# Side-chain recognition between an antibody and an NFYB/HAP3 subunit

The target is an archaeal NFYB/HAP3 family transcription factor subunit.

Target sequence (residues cited without a prefix): MAEIPIAAADRIIRNVTGLRVGVDAAAALVEVLEKKGSQLSIEAGKLSKHARRKTVKADDIKLAAERLGM

Starting antibody Fv (heavy chain H: and light chain L:, each numbered sequentially): VH: QVQLVQSGAEVKKTGSSVKVSCKASGYNFIYTFMHWVRQAPGQALEWMGHFIIVSSQTKYNDKFKGRVTLTVDRSMSTAYMELSSLRSEDTAMYYCKTEINLGAYWGQGTMVTVSS VL: DIVMTQSPDSLAVSLGERATINCKSSQSLLYSGLGINRLTWYQQKPGQPPKLLIYWASRRASGVPDRFSGSGSGTDFTLTISSLQAEDVAVYYCQNSEIFEETFGQGTKVEIK

This is the structural model for those sequences.
């Protein structure tokens, strides 16, 4: 279920904010990021299948992001 | 700001073709769909097809039986809709439409009048 | 093919009263993987292109007044105008906005009674 390492999310928060990272903050960010990533991947998969492909390409992700307002 | 500006009104004879342009500005044209929708006077909106800009893929409404061709000039950020073998029932307002960041944006419409 | 059916075809409502428009799709518009109903509502005034009101069945588009709301899921959807204003006189369309199937309802004309 948790595919994104908490340590990676911790680094994102620290690098962007310069602040200390609370115990639950990185885990909460992982949860948000994985939900959005799943939504993008589902939409991108539909775009790939529409093109009769079995591979999701970068353009599918970018188009999916635009269609989902991300 | 997002704009879709369409070419001017056309008067055509039956059996001919019409090509309507739609110039896009104010957004990243590449990662969008361009849809074409028409509306005969006093009638409902009718989806004609779409063009996925980044991949050049198209999908058409089967009701047009291959009479519609959608193309794009990426360098000019312009989409085109061509409808061939025109009939009087093709008299309608033709719109281009795109979707950006959960918004929907429409061109001003192009009136195409088809007569004998 | 997904068929979108609106009811009623026309509706007369007194100023300040509630207007209700129904839309039924021949197939579910719920994408269970995303929990999103791919149903869009448009408003069209005479001589103008359509204007987006509601996306994903229930989300108001930017700049749309709070009196407009959308509800429903699967195959049955409703647009509600809680207190009809004069500027709301228009034709309203529901649309299947699933990625590769874009069909419109026949429209519902809303007038002042």
């Amino acid at each position: 279920m948790a595919e994104i390492p908490i340590a990676a999310a911790d680094r994102i928060i620290r690098n962007v904010t310069g602040l200390r990272v609370g115990v639950d903050a990185a885990a909460a960010l992982v949860e948000v990021l994985e939900k959005k990533g799943s939504q993008l991947s589902i939409e991108a998969g539909k775009l790939s299948k529409h093109a009769r492909r079995k591979t999701v390409k970068a353009d599918d992700i970018k188009l999916a992001a635009e269609r989902l307002g991300m | 700001q997002v704009q879709l500006v369409q070419s001017g009104a056309e008067v055509k004879k039956t059996g001919s073709s019409v090509k309507v342009s739609c110039k896009a500005s104010g957004y990243n044209f590449i990662y969008t769909f361009m849809h074409w929708v028409r509306q005969a006077p006093g009638q409902a909106l009718e989806w004609m097809g779409h063009f996925i800009i980044v991949s050049s893929q198209t999908k058409y409404n089967d009701k047009f039986k291959g009479r519609v061709t959608l193309t794009v000039d990426r360098s000019m950020s312009t989409a085109y809709m061509e409808l061939s073998s025109l009939r009087s029932e093709d008299t309608a307002m033709y719109y281009c439409k795109t979707e950006i960041n959960l918004g929907a944006y429409w061109g001003q419409g192009t009136m195409v009048t088809v007569s004998s | 093919d997904i068929v979108m059916t609106q009811s009623p075809d026309s509706l007369a409502v007194s100023l300040g009263e509630r207007a209700t428009i129904n839309c039924k799709s021949s197939q579910s518009l719920l994408y269970s993987g995303l929990g999103i109903n791919r149903l869009t509502w448009y408003q069209q005034k005479p001589g103008q292109p359509p204007k987006l009101l509601i996306y994903w069945a229930s989300r108001r588009a930017s700049g749309v007044p709070d009196r407009f709301s959308g509800s429903g899921s699967g195959t049955d959807f409703t647009l509600t105008i809680s207190s009809l204003q004069a500027e709301d006189v228009a034709v309203y369309y529901c649309q299947n906005s699933e990625i590769f199937e874009e069909t419109f309802g026949q429209g519902t004309k809303v007038e002042i009674k």

All structures here are computed rather than measured, so every effect on binding is a prediction.

## 1. Candidate L:R38Q

In CDR-L1, L:R38 forms a salt bridge with E43 but also lies near the positively charged R67. The mutation modeled is L:R38Q, and it appears to enhance binding.

The glutamine only grazes K46, while H:Q57 gains contact with target H50. Relief from charge repulsion probably outweighs the lost salt bridge. This candidate becomes the parent sequence, the basis for further mutation.

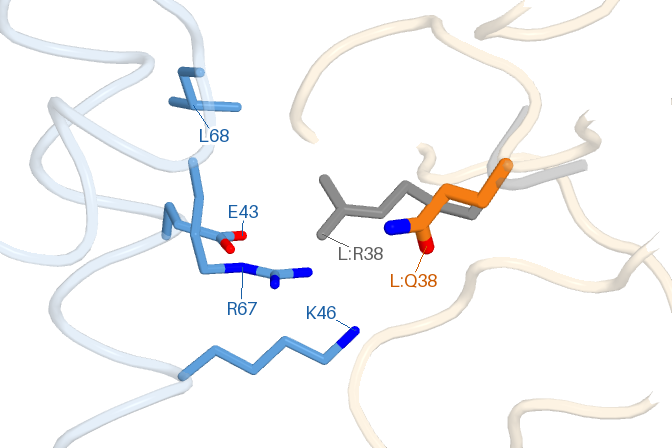
L:R38Q near E43, K46 and R67, with the old side chain gray, the new one orange and target residues blue. Each close-up shows one of several predicted models, with close polar atoms joined by dashes; the description keeps to bonds found in a majority of the models.

## 2. Candidate H:Y31D

H:Y31, in CDR-H1, hydrogen-bonds to D59 and rests against D59, K62 and L63. Against the parent sequence, the H:Y31D variant loses heavily on predicted affinity.

No reliable binding geometry emerges, so its contacts are unknown. Plausibly, aspartate both removes a broad packing surface and brings a negative charge too near D59. The tyrosine stays.

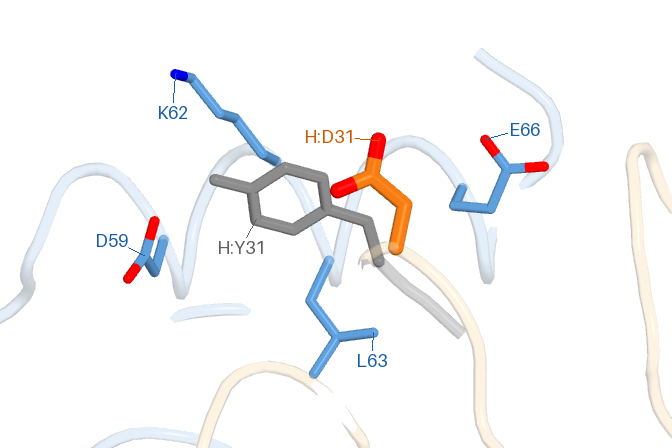
H:Y31D laid onto the parent's pose, beside D59, K62 and L63.

## 3. Candidate H:S55Y

H:S55, in CDR-H2, makes no persistent contact with the target. The H:S55Y variant is predicted to be a far better binder than the parent sequence.

The ring settles against L47, A51 and L63, and the tyrosine hydrogen-bonds to D60. Nearby, H:Q57 exchanges its packing against target H50 and A51 for a hydrogen bond to that histidine. Tyrosine seems to suit this site by covering a nonpolar patch while reaching a polar partner. The mutation is carried forward.

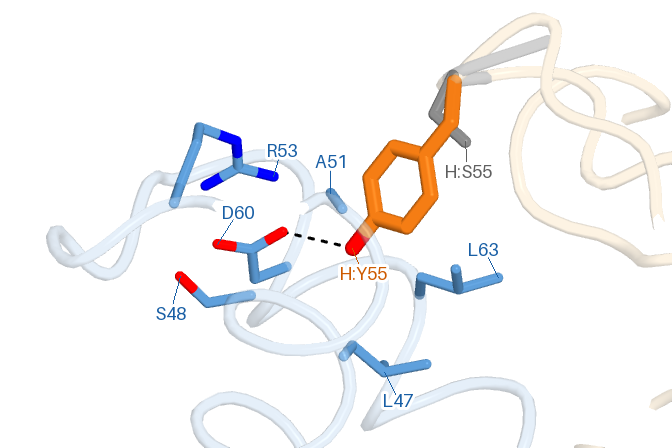
H:S55Y among L47, A51, D60 and L63.

## 4. Candidate H:T32Y

H:T32, in CDR-H1, only brushes L63. For binding to the target, H:T32Y is computed to be strongly detrimental.

The new tyrosine lies against E66 and hydrogen-bonds to it, but neighboring H:Y31 loses its packing with D59 and L63. The added bulk may displace a more valuable side chain. The threonine is retained.

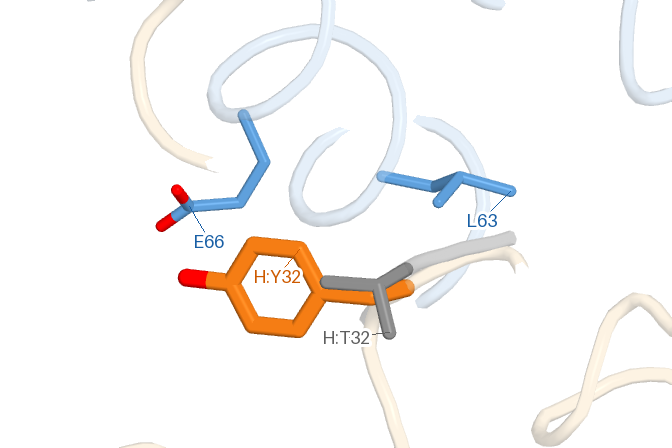
H:T32Y beside L63 and E66.

## 5. Candidate L:L34P with L:I99V

L:L34, in CDR-L1, touches Q39, I42 and L68, while L:I99, in CDR-L3, leans on R67. With L:L34P and L:I99V in place, the binder is predicted to underperform the parent sequence.

Proline keeps only I42, valine has no lasting contact, and several heavy-chain contacts rearrange. Reduced nonpolar coverage is a likely cause, though the cost cannot be assigned to either mutation. Neither is kept.

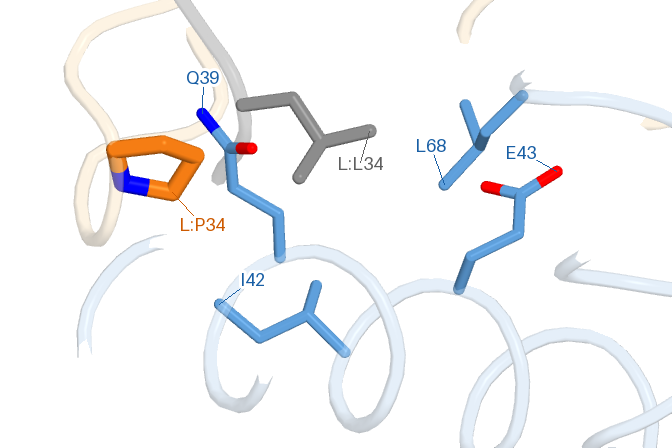
L:L34P near Q39, I42 and L68.

## 6. Candidate H:Y55W

H:Y55 covers L47, A51 and L63 and hydrogen-bonds to D60. H:Y55W is expected to weaken the complex greatly.

Tryptophan reaches the same three nonpolar residues but makes no bond to D60, and H:Y31 loses contact with L63. An aromatic ring alone appears insufficient: the missing hydroxyl and the greater bulk may both matter. The parent sequence stands.

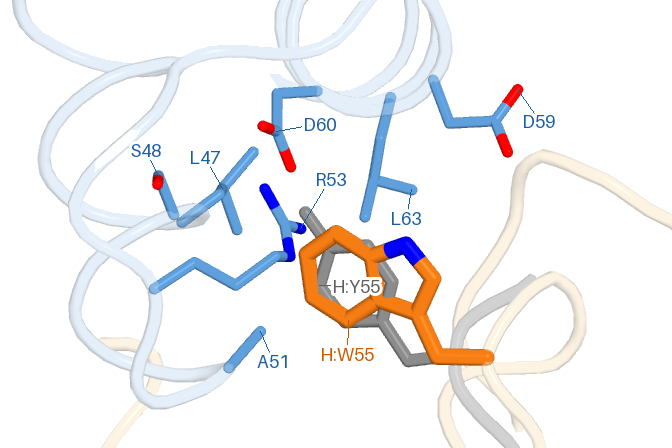
H:Y55W among L47, A51, D60 and L63.

## 7. Candidate H:L102I with L:F100L

H:L102, in CDR-H3, meets L68 and G69, and L:F100, in CDR-L3, meets target H50. Modeled together, H:L102I and L:F100L appear to impair binding.

Both replacements keep those partners, although H:Y55 loses its contact with L47. The contacts do not clearly explain the decline or show which mutation is responsible. The pair is set aside.

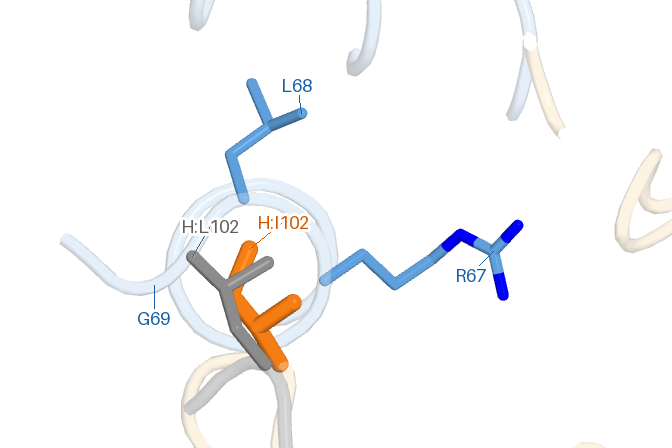
H:L102I beside R67, L68 and G69.

## 8. Candidate L:I99L

L:I99 rests against R67. Compared with the parent sequence, the L:I99L variant roughly ties on predicted affinity.

Leucine touches K46 and L47 as well as R67, and H:F33 gains contact with L47. Extra nonpolar contact at this position apparently brings little net benefit, so the isoleucine remains.

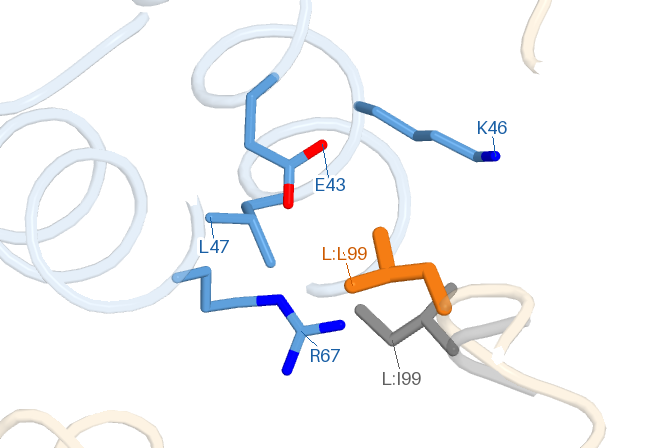
L:I99L near K46, L47 and R67.

## 9. Candidate H:Y55H with L:Y31E

H:Y55 spans the nonpolar patch and D60. In CDR-L1, L:Y31 lies against I42 and K46 and hydrogen-bonds to E43. The variant carrying H:Y55H and L:Y31E is predicted to be a worse binder than the parent sequence.

Histidine preserves the D60 bond but gives up the packing, and glutamate trades the light-chain tyrosine's contacts for a salt bridge with K46. Polar links seem unable to make up for the lost ring contacts, though the two effects are not separated. Both tyrosines stay.

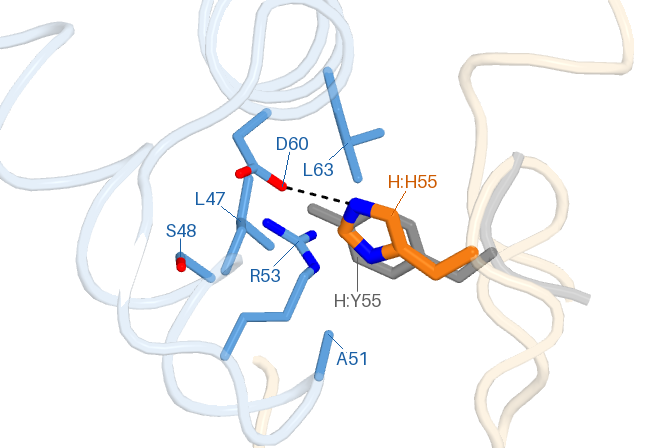
H:Y55H among L47, A51, D60 and L63.

## 10. Candidate H:Y55D with L:F100W

H:Y55 engages L47, A51, L63 and D60, while L:F100 touches target H50. For binding, the combination of H:Y55D and L:F100W is computed to be highly detrimental.

Aspartate forms a salt bridge with R53 but sits near the like-charged D60. Tryptophan touches target K49 and H50, and H:Q57 loses its hydrogen bonds to the latter. Lost packing and repulsion at H:55 offer a plausible explanation, although the tryptophan may contribute. Neither mutation is adopted.

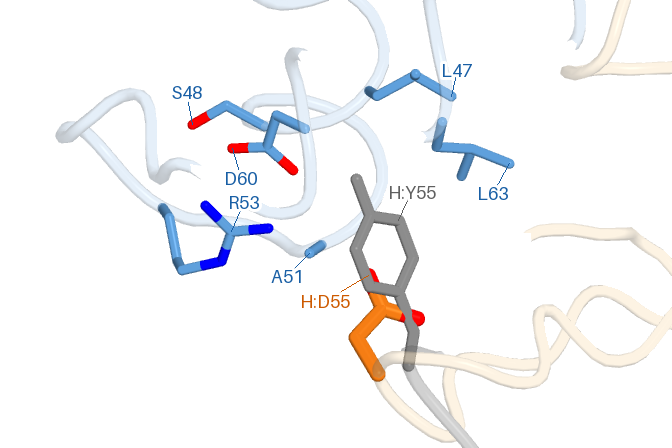
H:Y55D near L47, R53, D60 and L63.

## 11. Candidate H:Y55S with L:I99L

H:Y55S returns the tyrosine at the nonpolar patch to serine, and L:I99L replaces the isoleucine beside R67. With both in place, the binder is predicted to fall far short of the parent sequence.

Serine has no stable partner, while leucine again reaches K46, L47 and R67. The salt bridge from L:E98 to K46 also disappears. Because L:I99L alone is about neutral, removal of the tyrosine is the likely cause. The parent sequence is unchanged.

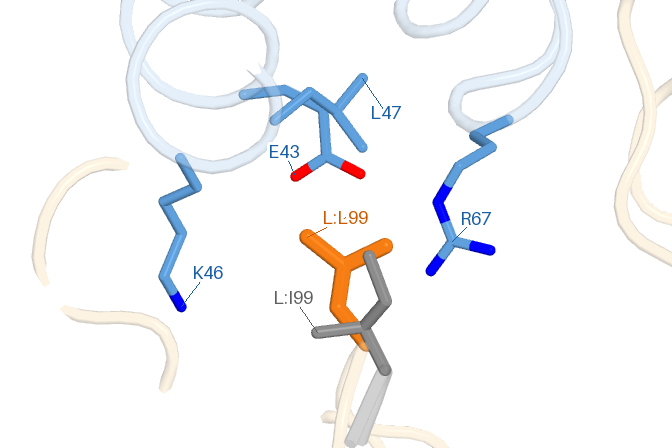
L:I99L beside E43, K46, L47 and R67.

## 12. Candidate H:I100V with L:I99D

H:I100, in CDR-H3, makes glancing contact with E66, and L:I99 leans on R67. Together, H:I100V and L:I99D are expected to strengthen the complex.

Valine still only skims E66, while aspartate takes over the K46 salt bridge from L:E98. In addition, H:F33 meets L47, L:F100 meets R67, and the H:N101 backbone hydrogen-bonds to E66. A better-placed charge partner for K46 may help, as may a subtle adjustment of CDR-H3, but neither mutation is tested alone. Both enter the parent sequence.

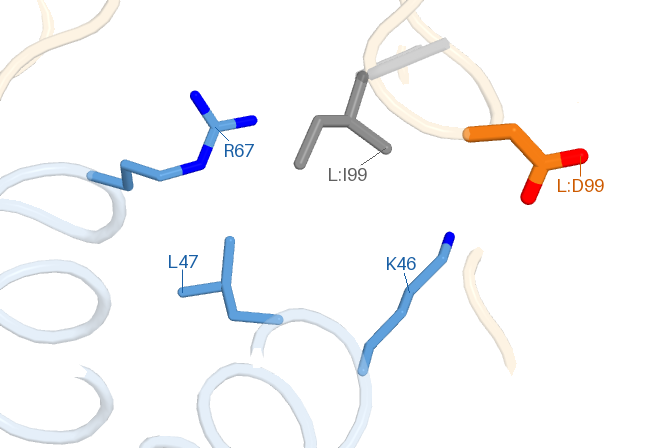
L:I99D near K46, L47 and R67.

## 13. Candidate H:Y55E with L:Y31N

H:Y55 contacts the nonpolar patch and D60, and L:Y31 contacts I42, E43 and K46. What is modeled here is H:Y55E with L:Y31N, and the pair appears to impair binding severely.

Glutamate pairs with R53 but lies close to D60, and asparagine scarcely reaches I42 and K46. The K46 salt bridge shifts from L:D99 back to L:E98. Losing two rings while adding charge repulsion probably accounts for the result, in unknown proportions. The pair is dropped.

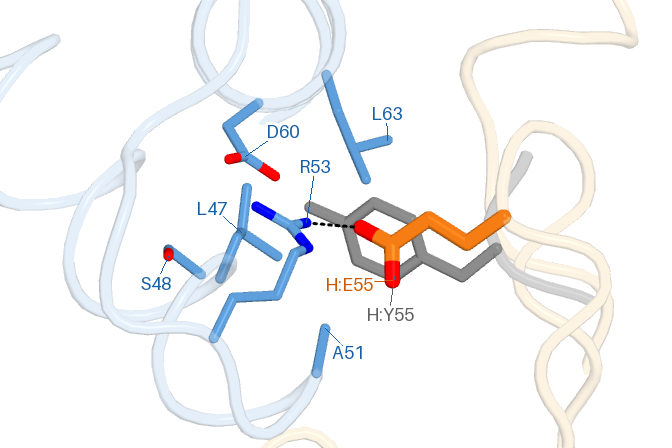
H:Y55E near L47, R53, D60 and L63.

## 14. Candidate H:Y31N

H:Y31 hydrogen-bonds to D59 and lies across D59, K62 and L63. Against the parent sequence, the H:Y31N variant loses on computed affinity.

Asparagine touches K62 and hydrogen-bonds to the backbone of K62 and L63, but no longer engages D59. Since a neutral replacement falls short here as well as an acidic one, the tyrosine's size and reach probably matter in themselves. It is retained.

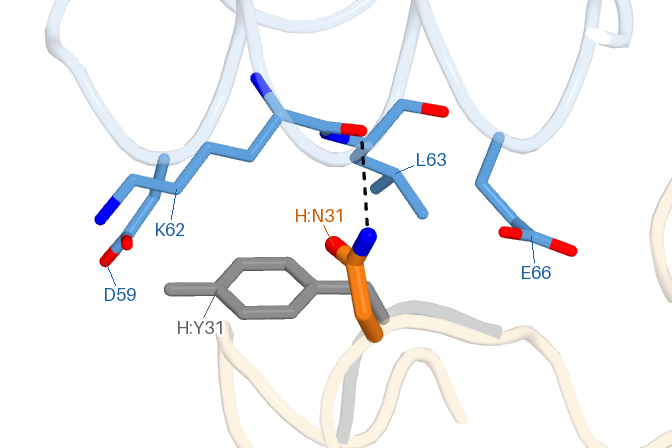
H:Y31N beside D59, K62 and L63.

## 15. Candidate L:L34F with L:D99V

L:L34 now touches Q39 and I42, and L:D99 pairs with K46. The variant with L:L34F and L:D99V is predicted to be a much worse binder than the parent sequence.

Phenylalanine keeps both contacts and adds L68, whereas valine finds no steady partner. The lost salt bridge is a reasonable suspect, but a poor fit of the larger ring cannot be excluded. Neither mutation is carried forward.

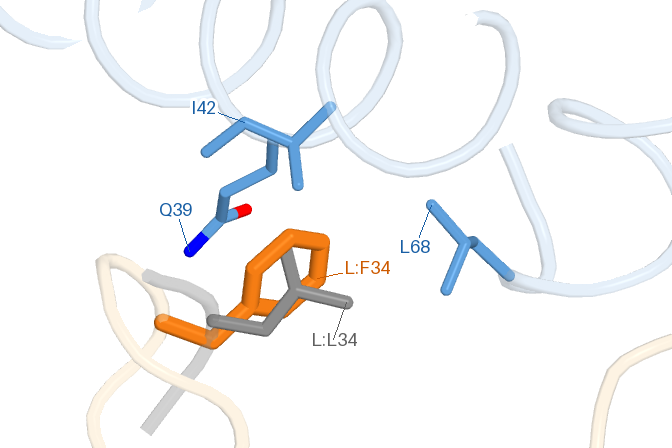
L:L34F near Q39, I42 and L68.

## 16. Candidate L:L34A

L:L34 sits against Q39 and I42. For binding to the target, L:L34A is predicted to be detrimental.

Alanine retains only a faint contact with Q39. L:Y31 shifts its hydrogen bond from E43 to the I42 backbone, and heavy-chain contacts from H:Y55 to L47 and from H:N101 to E66 are lost. Leucine probably supplies both local packing and support for the wider binding geometry, and it stays.

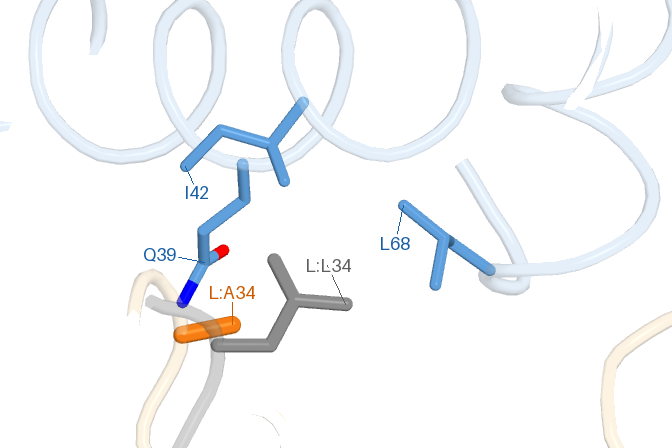
L:L34A near Q39, I42 and L68.

## The resulting design and what the target favors

The best design overall is candidate 12, which carries H:S55Y, H:I100V, L:R38Q and L:I99D. It is predicted to bind far better than the starting antibody, and its interface is modeled with confidence.

Final sequence: VH: QVQLVQSGAEVKKTGSSVKVSCKASGYNFIYTFMHWVRQAPGQALEWMGHFIIVYSQTKYNDKFKGRVTLTVDRSMSTAYMELSSLRSEDTAMYYCKTEVNLGAYWGQGTMVTVSS VL: DIVMTQSPDSLAVSLGERATINCKSSQSLLYSGLGINQLTWYQQKPGQPPKLLIYWASRRASGVPDRFSGSGSGTDFTLTISSLQAEDVAVYYCQNSEDFEETFGQGTKVEIK

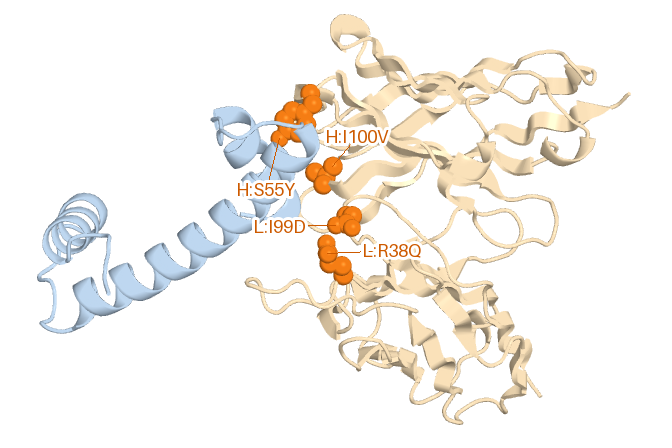
The whole final complex, with the target pale blue, the binder pale orange and the side chains that differ from the start shown as orange spheres.

The predictions most clearly favor tyrosine at H:55, where it both covers L47, A51 and L63 and hydrogen-bonds to D60. No other residue tried there does both. They also favor tyrosine at H:31, against D59, K62 and L63, with the compact threonine beside it at H:32.

On the light chain, they favor neutral glutamine over arginine at L:38 and leucine at L:34, against Q39 and I42. Aspartate at L:99, facing K46, is favored in combination with valine at H:100. Keeping L:Y31 against I42 and K46, L:F100 against target H50, and H:L102 against L68 and G69 also looks prudent, although that evidence comes only from paired mutations.

The predictions argue against a positive charge near R67, acidic side chains near D59 or D60, a bulky ring at H:32, and trimming the side chains at H:31, H:55 or L:34. Added contacts alone are a poor guide. The modeled target favors side chains that combine packing with a compatible polar partner while leaving the key tyrosines in place.